Student: The target is a DUF3291 domain-containing protein: MNKFHLAQVNIAKMLGSFNDPVMKPFFDNVERMNAIADSSPGFVWRLKDEDKEEATHLFKEDNLIINLSVWESPKDLFNYTYHSGHIEVFKRKKEWFSKLKMLHMAFWYIPEHTKPSIKEAHNRLMYINAYGETPYAFNFKNIFSAEDALDYKPITQ

The starting nanobody, numbered sequentially along its chain, is: QVQLQESGGGLVQAGGSLRLSCVASGRTISDNVMVWFRQAPGKERKFVAAIFGKNIFFAESVKGRFTISRDNAKNTVHLQMNSLKPEDTAVYYCHSADDDFEDVYWGKGTQVTVSS

This is the structural model for those sequences.
Amino acid sequence: MNKFHLAQVNIAKMLGSFNDPVMKPFFDNVERMNAIADSSPGFVWRLKDEDKEEATHLFKEDNLIINLSVWESPKDLFNYTYHSGHIEVFKRKKEWFSKLKMLHMAFWYIPEHTKPSIKEAHNRLMYINAYGETPYAFNFKNIFSAEDALDYKPITQ
Amino acid sequence: QVQLQESGGGLVQAGGSLRLSCVASGRTISDNVMVWFRQAPGKERKFVAAIFGKNIFFAESVKGRFTISRDNAKNTVHLQMNSLKPEDTAVYYCHSADDDFEDVYWGKGTQVTVSS
Repeated sequence: MNKFHLAQVNIAKMLGSFNDPVMKPFFDNVERMNAIADSSPGFVWRLKDEDKEEATHLFKEDNLIINLSVWESPKDLFNYTYHSGHIEVFKRKKEWFSKLKMLHMAFWYIPEHTKPSIKEAHNRLMYINAYGETPYAFNFKNIFSAEDALDYKPITQ
Repeated sequence: QVQLQESGGGLVQAGGSLRLSCVASGRTISDNVMVWFRQAPGKERKFVAAIFGKNIFFAESVKGRFTISRDNAKNTVHLQMNSLKPEDTAVYYCHSADDDFEDVYWGKGTQVTVSS
């Protein structure tokens, strides 16, 4: 059996378009946050050139940011989340993003050397919104192992 | 809405111990990610320790000296700090986030000063 990695998605709806001056401080921080992620222990991959048309179509939302990344483990993702400049983003989140009425983050396991798609990420987000944390889609509140995911039989939709 | 209140800071000699507490009100924290950060003068805020579910993580600089626990009955997270060093001097902040980081909460901080 091949090793598994952890895929992570989160979505956020901007208060303004990409070029709106209100968003500038957020985008000034994105490059630094991405550089920190790229050099973090356990980092595998992140979506760099998202297909905004696909994301808009799938999520039915304009001004949506989708963050999609792969990590060797939930611990590695946690260390990045709390050892990096993410505190700056969390402090100022409401300056840039509106509150969505759904769960915005999901984690799941993928075989190593594979990459998740935006379509797969959307499916995992819909699943955690419908069923809560399961080995198919979870978050930091309830972390499962790769073995849990192998033993789990998702409800087909 | 959640309010976080830290306590237990103070002045202590190097080698000493302190026990910090973070009490949450307005919401149960038993299922939340609970994190301690610290900020030394003129420095950025840095991760210290976290507890979420069955998982506990520490910054390398405090591993083996600090422990973290929670008391769900009192809606409280504790940071036990042993073998304190002058470089542990900082304001210590309690942080909590809900399931998908939609809402994040910070305490006002408690000062820890370690004299040589």

Tutor: Every structure and binding effect we discuss is a computational prediction, not a measurement.

Student: Summarise the binding consequence of mutating the binder's Val104 to Gln.

Tutor: Enhanced binding is predicted. In CDR3, valine only grazes the target's Phe90, whereas glutamine hydrogen bonds to that residue's backbone. Its longer reach and amide tip probably explain the gain. The loop also adjusts: binder Asp100 takes over a backbone hydrogen bond to target Lys93 from binder Phe101, which loses some packing. This mutant becomes the reference, the design we build on and compare against.

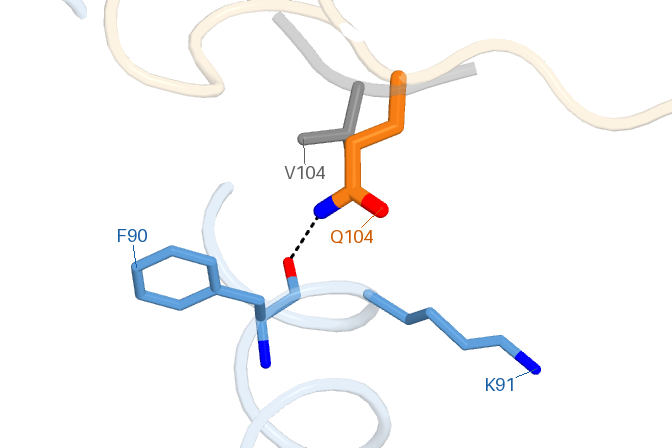
Val104 to Gln near target Phe90 and Lys91, with the old side chain gray, the new one orange and target residues blue. Each close-up shows one of several predicted models, with close polar atoms joined by dashes; the text goes by what most predictions agree on, which may be fewer bonds.

Student: Is Asp100 to Gln harmful or helpful to the complex?

Tutor: Helpful, by prediction. This CDR3 aspartate already rests against target His104 and hydrogen bonds to its backbone. Glutamine keeps both contacts, adding packing against target Leu103 and a hydrogen bond to the backbone of Met105. A longer, neutral side chain that can both donate and accept hydrogen bonds seems to suit this stretch of exposed backbone. Gln100 joins the reference.

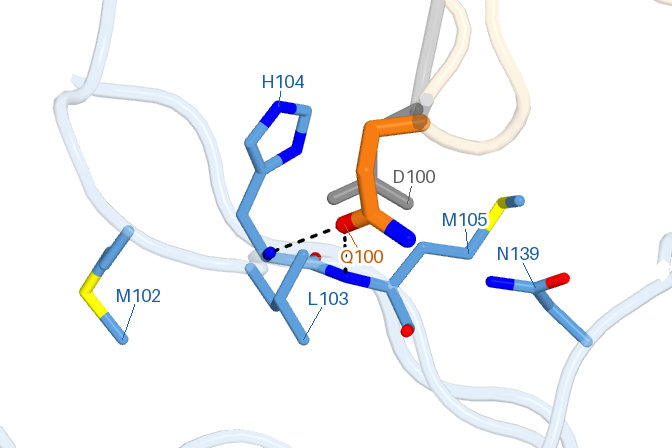
Asp100 to Gln beside target Leu103, His104 and Met105.

Student: What's the binding outcome of Phe101 to Trp?

Tutor: No meaningful shift is expected. Either ring at this CDR3 position lies against the target's Tyr82, Phe90, Met105 and Phe140. Tryptophan adds a hydrogen bond to Tyr82 but loses contact with target Thr81, apparently an even trade. The reference keeps phenylalanine.

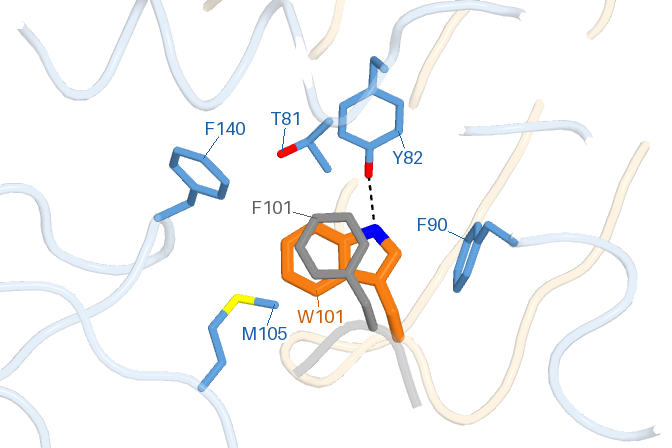
Phe101 to Trp among target Thr81, Tyr82, Phe90, Met105 and Phe140.

Student: Summarise what Val35 to Ile does to binding.

Tutor: Reduced binding is predicted. Both side chains at this CDR1 position touch target Tyr82, so the direct contacts don't explain it. There may be little room for an extra carbon. Binder Ala97 loses contact with target Phe90, but that also happens in the neutral Trp101 mutant. Valine stays.

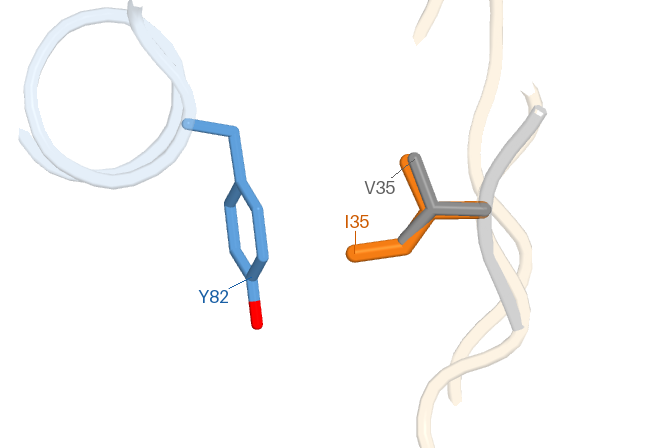
Val35 to Ile next to target Tyr82.

Student: Is Phe101 to Tyr together with Glu102 to Trp harmful or helpful?

Tutor: Helpful, in the prediction. In CDR3, Glu102 has a salt bridge to target Lys93 and contacts with Lys99 and His104. Tryptophan gives up the bridge and spreads across the target's Lys93, Lys94, Phe97, Ser98 and Lys99. Meanwhile, Tyr101 keeps only target Tyr82 from phenylalanine's broad set of partners.

A large ring can lie along the hydrocarbon stems of lysines, so tryptophan plausibly contributes, but neither mutation is tested alone. Both enter the reference.

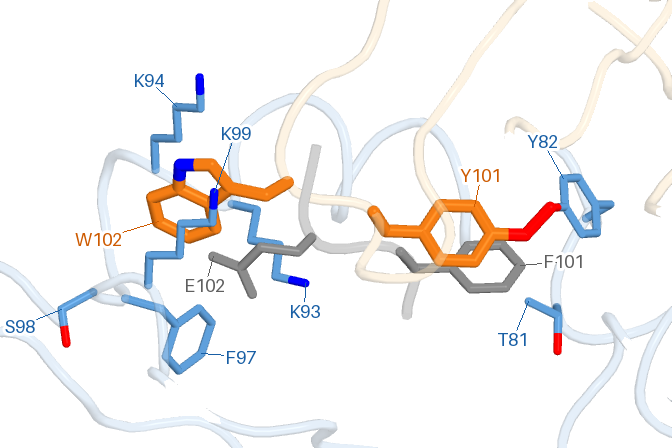
Phe101 to Tyr and Glu102 to Trp with target Tyr82, Lys93, Lys94, Phe97 and Lys99.

Student: What's the binding outcome of Lys54 to Arg with Asp99 to Glu?

Tutor: No real shift is computed. In CDR2, Lys54 has no lasting partner, and arginine only brushes target Asn142. In CDR3, Asp99 scarcely reaches target His104, while the longer glutamate hydrogen bonds to target Asn139 but approaches the negatively charged Glu133. Repulsion may offset the new bond. Neither mutation is kept.

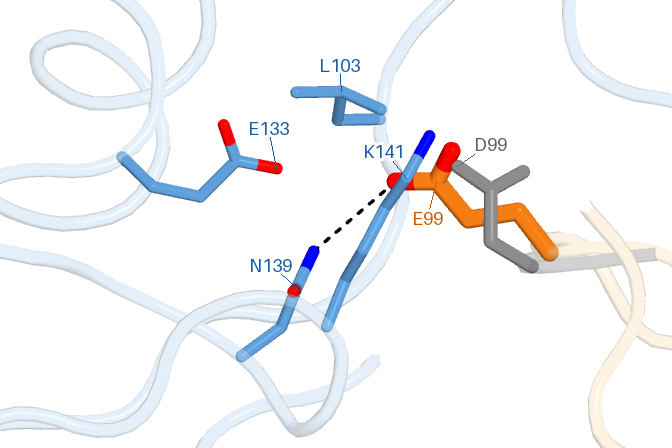
Asp99 to Glu near target Glu133, Asn139 and Lys141.

Student: Summarise the binding consequence of Lys54 to Arg alone.

Tutor: Predicted binding is unaltered. Arginine again makes only glancing contact with target Asn142. Exchanging one positive side chain for another at the fringe of the interface seems to offer little, and the reference stands.

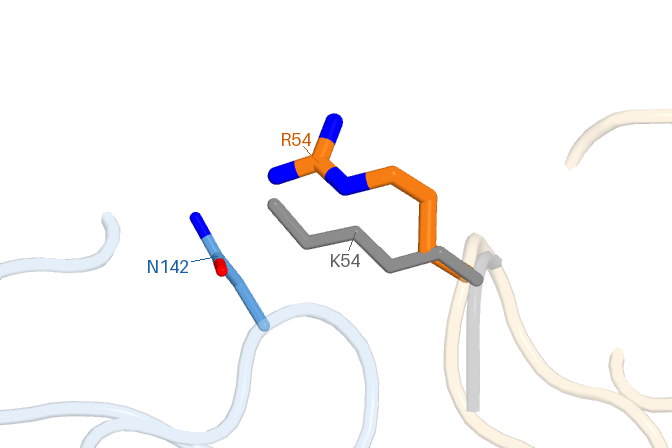
Lys54 to Arg beside target Asn142.

Student: Does Asn55 to His with Phe57 to Gly harm or help the complex?

Tutor: It is predicted to be very harmful. In CDR2, Asn55 hydrogen bonds to the backbone of target Phe140 and Lys141, while Phe57 rests against target Phe78 and Ile143. Histidine contacts Phe78 instead of making those bonds, and glycine has no side chain to replace the ring. Binder Asp31 also loses its salt bridge to target Lys141. Both polar anchoring and hydrophobic cover suffer, though we can't divide the blame between the mutations. Both are dropped.

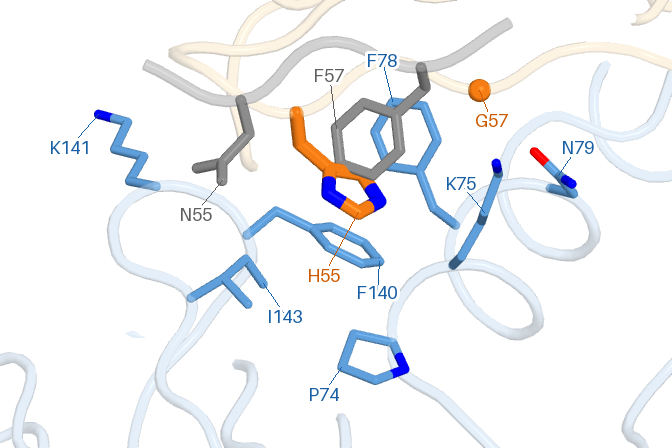
Asn55 to His and Phe57 to Gly with target Phe78, Phe140, Lys141 and Ile143.

Student: What's the binding outcome of Asp31 to Arg?

Tutor: No meaningful change is predicted. This CDR1 aspartate pairs with target Lys141, whereas arginine finds no stable partner. The salt bridge evidently adds little, perhaps because water competes for charges at the surface. The reference is unchanged.

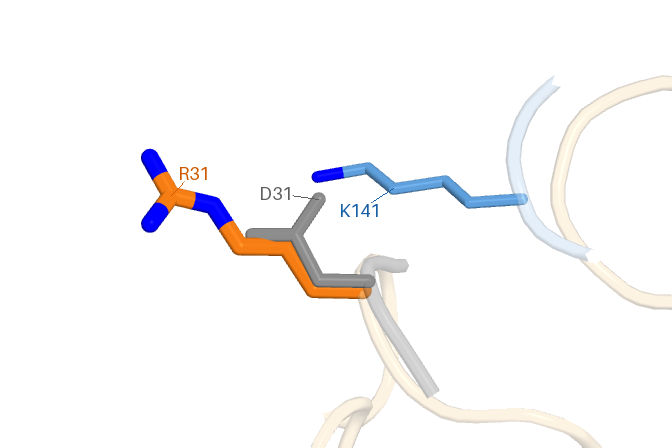
Asp31 to Arg near target Lys141.

Student: Summarise the effect of Asp31 to Ala.

Tutor: Unaltered binding is expected. Alanine also gives up the bridge to target Lys141, while another appears between binder Glu60 and target Lys75. That might compensate, but the arginine mutant manages without it, so the simpler inference is that Asp31 is dispensable. With nothing gained, aspartate stays.

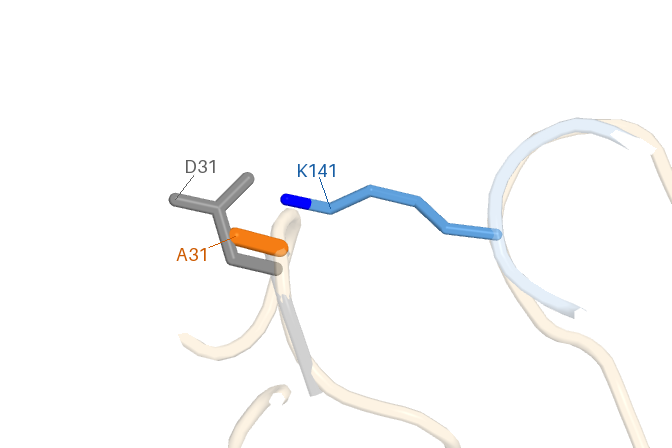
Asp31 to Ala near target Lys141.

Student: Is Asn55 to Glu harmful or helpful?

Tutor: Neither; the prediction is roughly neutral. Asparagine's hydrogen bonds to the backbone of target Phe140 and Lys141 give way to glutamate's bond to the backbone of Ile143, and packing against Ile143 persists. This target loop seems to accept alternative polar partners. The reference retains Asn55.

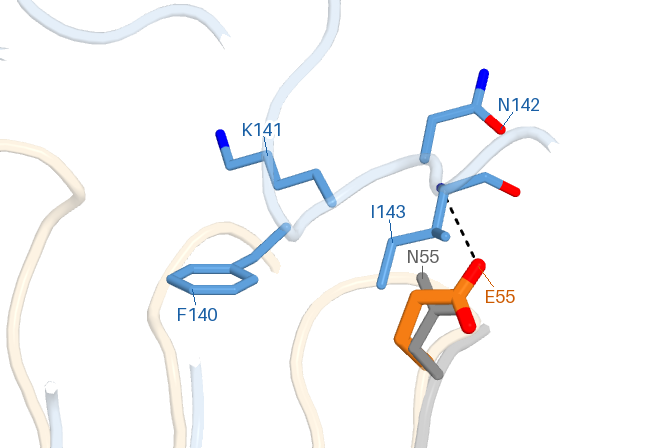
Asn55 to Glu alongside target Phe140, Lys141, Asn142 and Ile143.

Student: What's the binding outcome of Tyr101 to Gly?

Tutor: No appreciable shift in computed binding. The ring's contact with target Tyr82 disappears, and glycine merely skims target Phe90 and Lys93. Other binder residues may make up for it, as Phe37 now meets Tyr82 and Gln104 settles against Phe90. A ring at 101 appears optional in this reference, but the mutation isn't adopted.

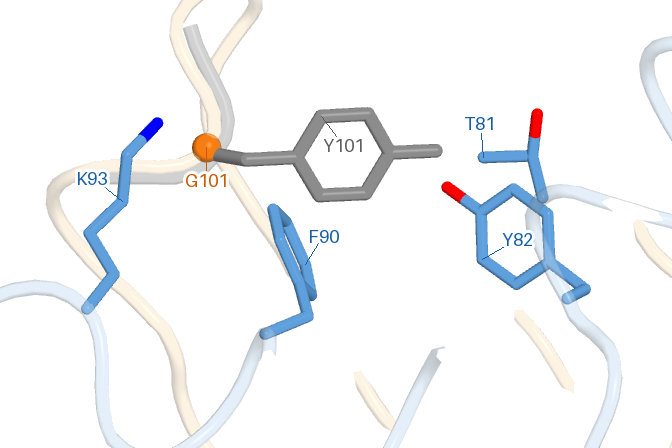
Tyr101 to Gly with target Thr81, Tyr82, Phe90 and Lys93.

Student: Summarise the binding consequence of Trp102 to Glu plus Gln104 to Leu.

Tutor: Greatly reduced binding is predicted. Glutamate restores the salt bridge to target Lys93 but loses tryptophan's contacts with Lys94, Phe97 and Ser98. Leucine leans on target Phe90, yet its side chain cannot hydrogen bond to the backbone as glutamine does. Each mutation removes a feature of an earlier improvement, so both may contribute. Neither is carried forward.

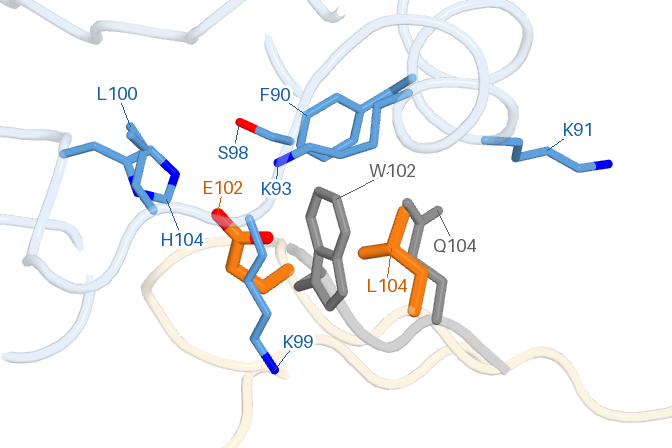
Trp102 to Glu and Gln104 to Leu with target Phe90, Lys93, Ser98, Lys99 and His104.

Student: Is Gly53 to Ser with Tyr101 to Asp harmful or helpful?

Tutor: Strongly harmful, as modelled. In CDR2, serine presses on target Lys141, which glycine hardly reaches, and binder Asp31 loses its bridge to that lysine. Asp101 gives up contact with target Tyr82 and takes over binder Gln100's backbone hydrogen bond to target Lys93.

Since glycine is tolerated at 101, losing the ring is unlikely to be the whole cause. A charge near the target's aromatic residues may be costly, or serine may strain CDR2; this mutant can't distinguish them. The reference stands.

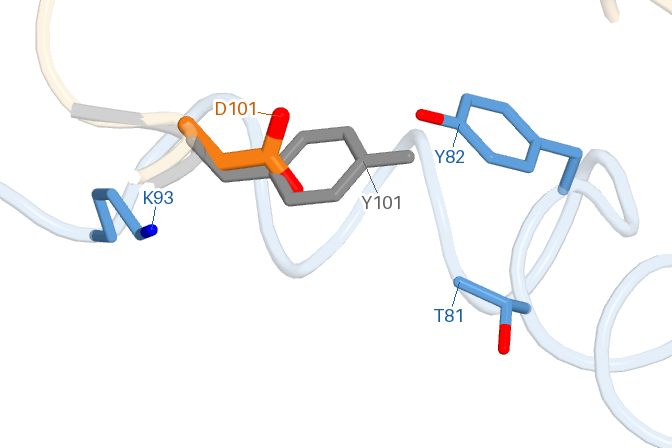
Tyr101 to Asp near target Thr81, Tyr82 and Lys93.

Student: What's the binding outcome of Val35 to Lys?

Tutor: A large predicted reduction. Valine sits against target Tyr82, but the lysine mutant can't be placed reliably on the target, so there are no new contacts to interpret. Together with isoleucine, it suggests a snug, nonpolar site that resists extra bulk, especially with a charge attached. Val35 remains.

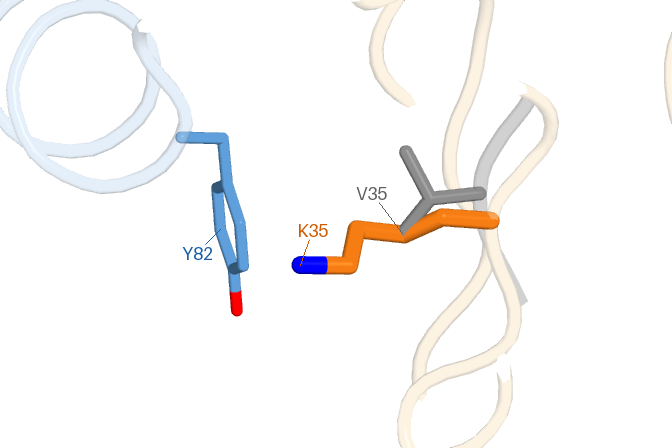
Val35 to Lys with target Tyr82.

Student: Summarise what Val33 to Ile means for binding.

Tutor: Binding is computed to be unaltered. This CDR1 residue keeps its contact with target Tyr82 and now reaches Phe78 too. Position 33 seems roomier than 35, but the extra contact brings no clear benefit, and the reference keeps valine.

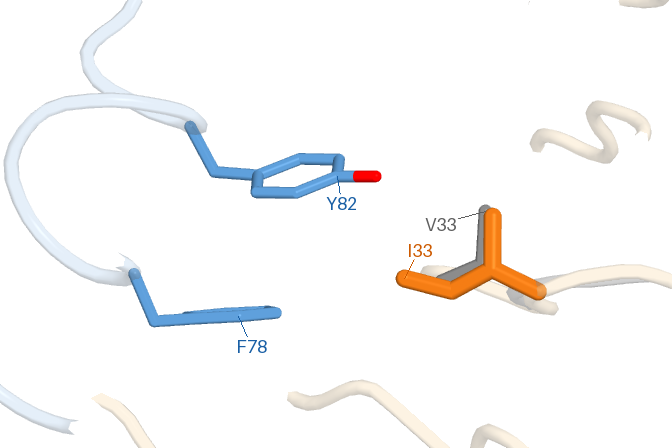
Val33 to Ile beside target Phe78 and Tyr82.

Student: Is Tyr101 to Trp with Trp102 to Phe harmful or helpful?

Tutor: Neither; it is predicted to be about neutral. Phe102 covers the same target residues as tryptophan, suggesting that a smaller aromatic ring can serve there. Trp101 adds a hydrogen bond to target Tyr82 and packing against Thr81, Phe90 and Met105, although compensation between the mutations can't be excluded. Neither is kept.

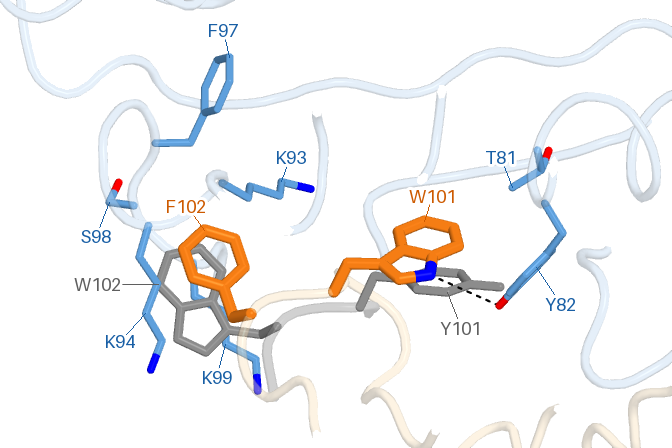
Tyr101 to Trp and Trp102 to Phe with target Tyr82, Lys93, Lys94, Phe97 and Lys99.

Student: Which design is best overall?

Tutor: The reference carrying Asp100 to Gln, Phe101 to Tyr, Glu102 to Trp and Val104 to Gln, all in CDR3. It is predicted to bind far better than the starting nanobody, with moderate confidence in the modelled interface.

Its sequence is: QVQLQESGGGLVQAGGSLRLSCVASGRTISDNVMVWFRQAPGKERKFVAAIFGKNIFFAESVKGRFTISRDNAKNTVHLQMNSLKPEDTAVYYCHSADDQYWDQYWGKGTQVTVSS

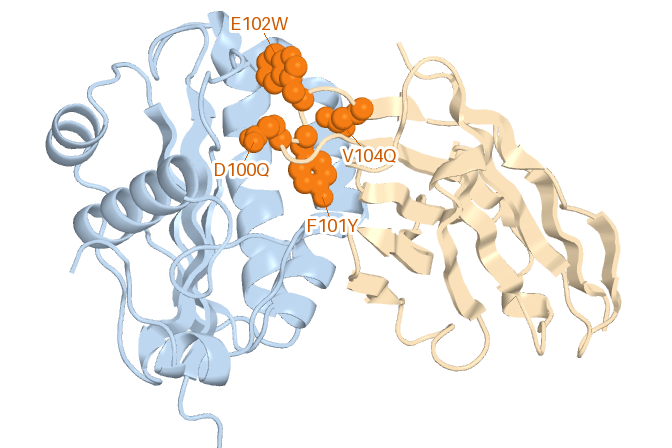
The whole final complex, with the target pale blue, the binder pale orange and side chains that differ from the start as orange spheres.

Student: What does this target want from a binder?

Tutor: The predictions favor a CDR3 with glutamines at 100 and 104, where neutral amides can reach the target around His104 and Phe90. They also favor an aromatic ring at 102, lying across the target's Lys93, Lys94, Phe97, Ser98 and Lys99.

Elsewhere, they favor keeping a small, nonpolar Val35 against target Tyr82, and probably Phe57 against target Phe78 and Ile143, with a hydrogen-bonding side chain at 55. The binder's framework residues Phe37, Phe47 and Trp106 also cover the target's helical surface, though no mutant tests them. Binder positions 31, 33, 54 and 101 tolerate some variety, so a visible contact isn't always an important one.

The predictions argue against bulk or charge at 35. They also disfavor the paired changes that strip the ring from 57 and the hydrogen bonds from 55, remove the ring at 102 and the amide at 104, or put serine at 53 and aspartate at 101.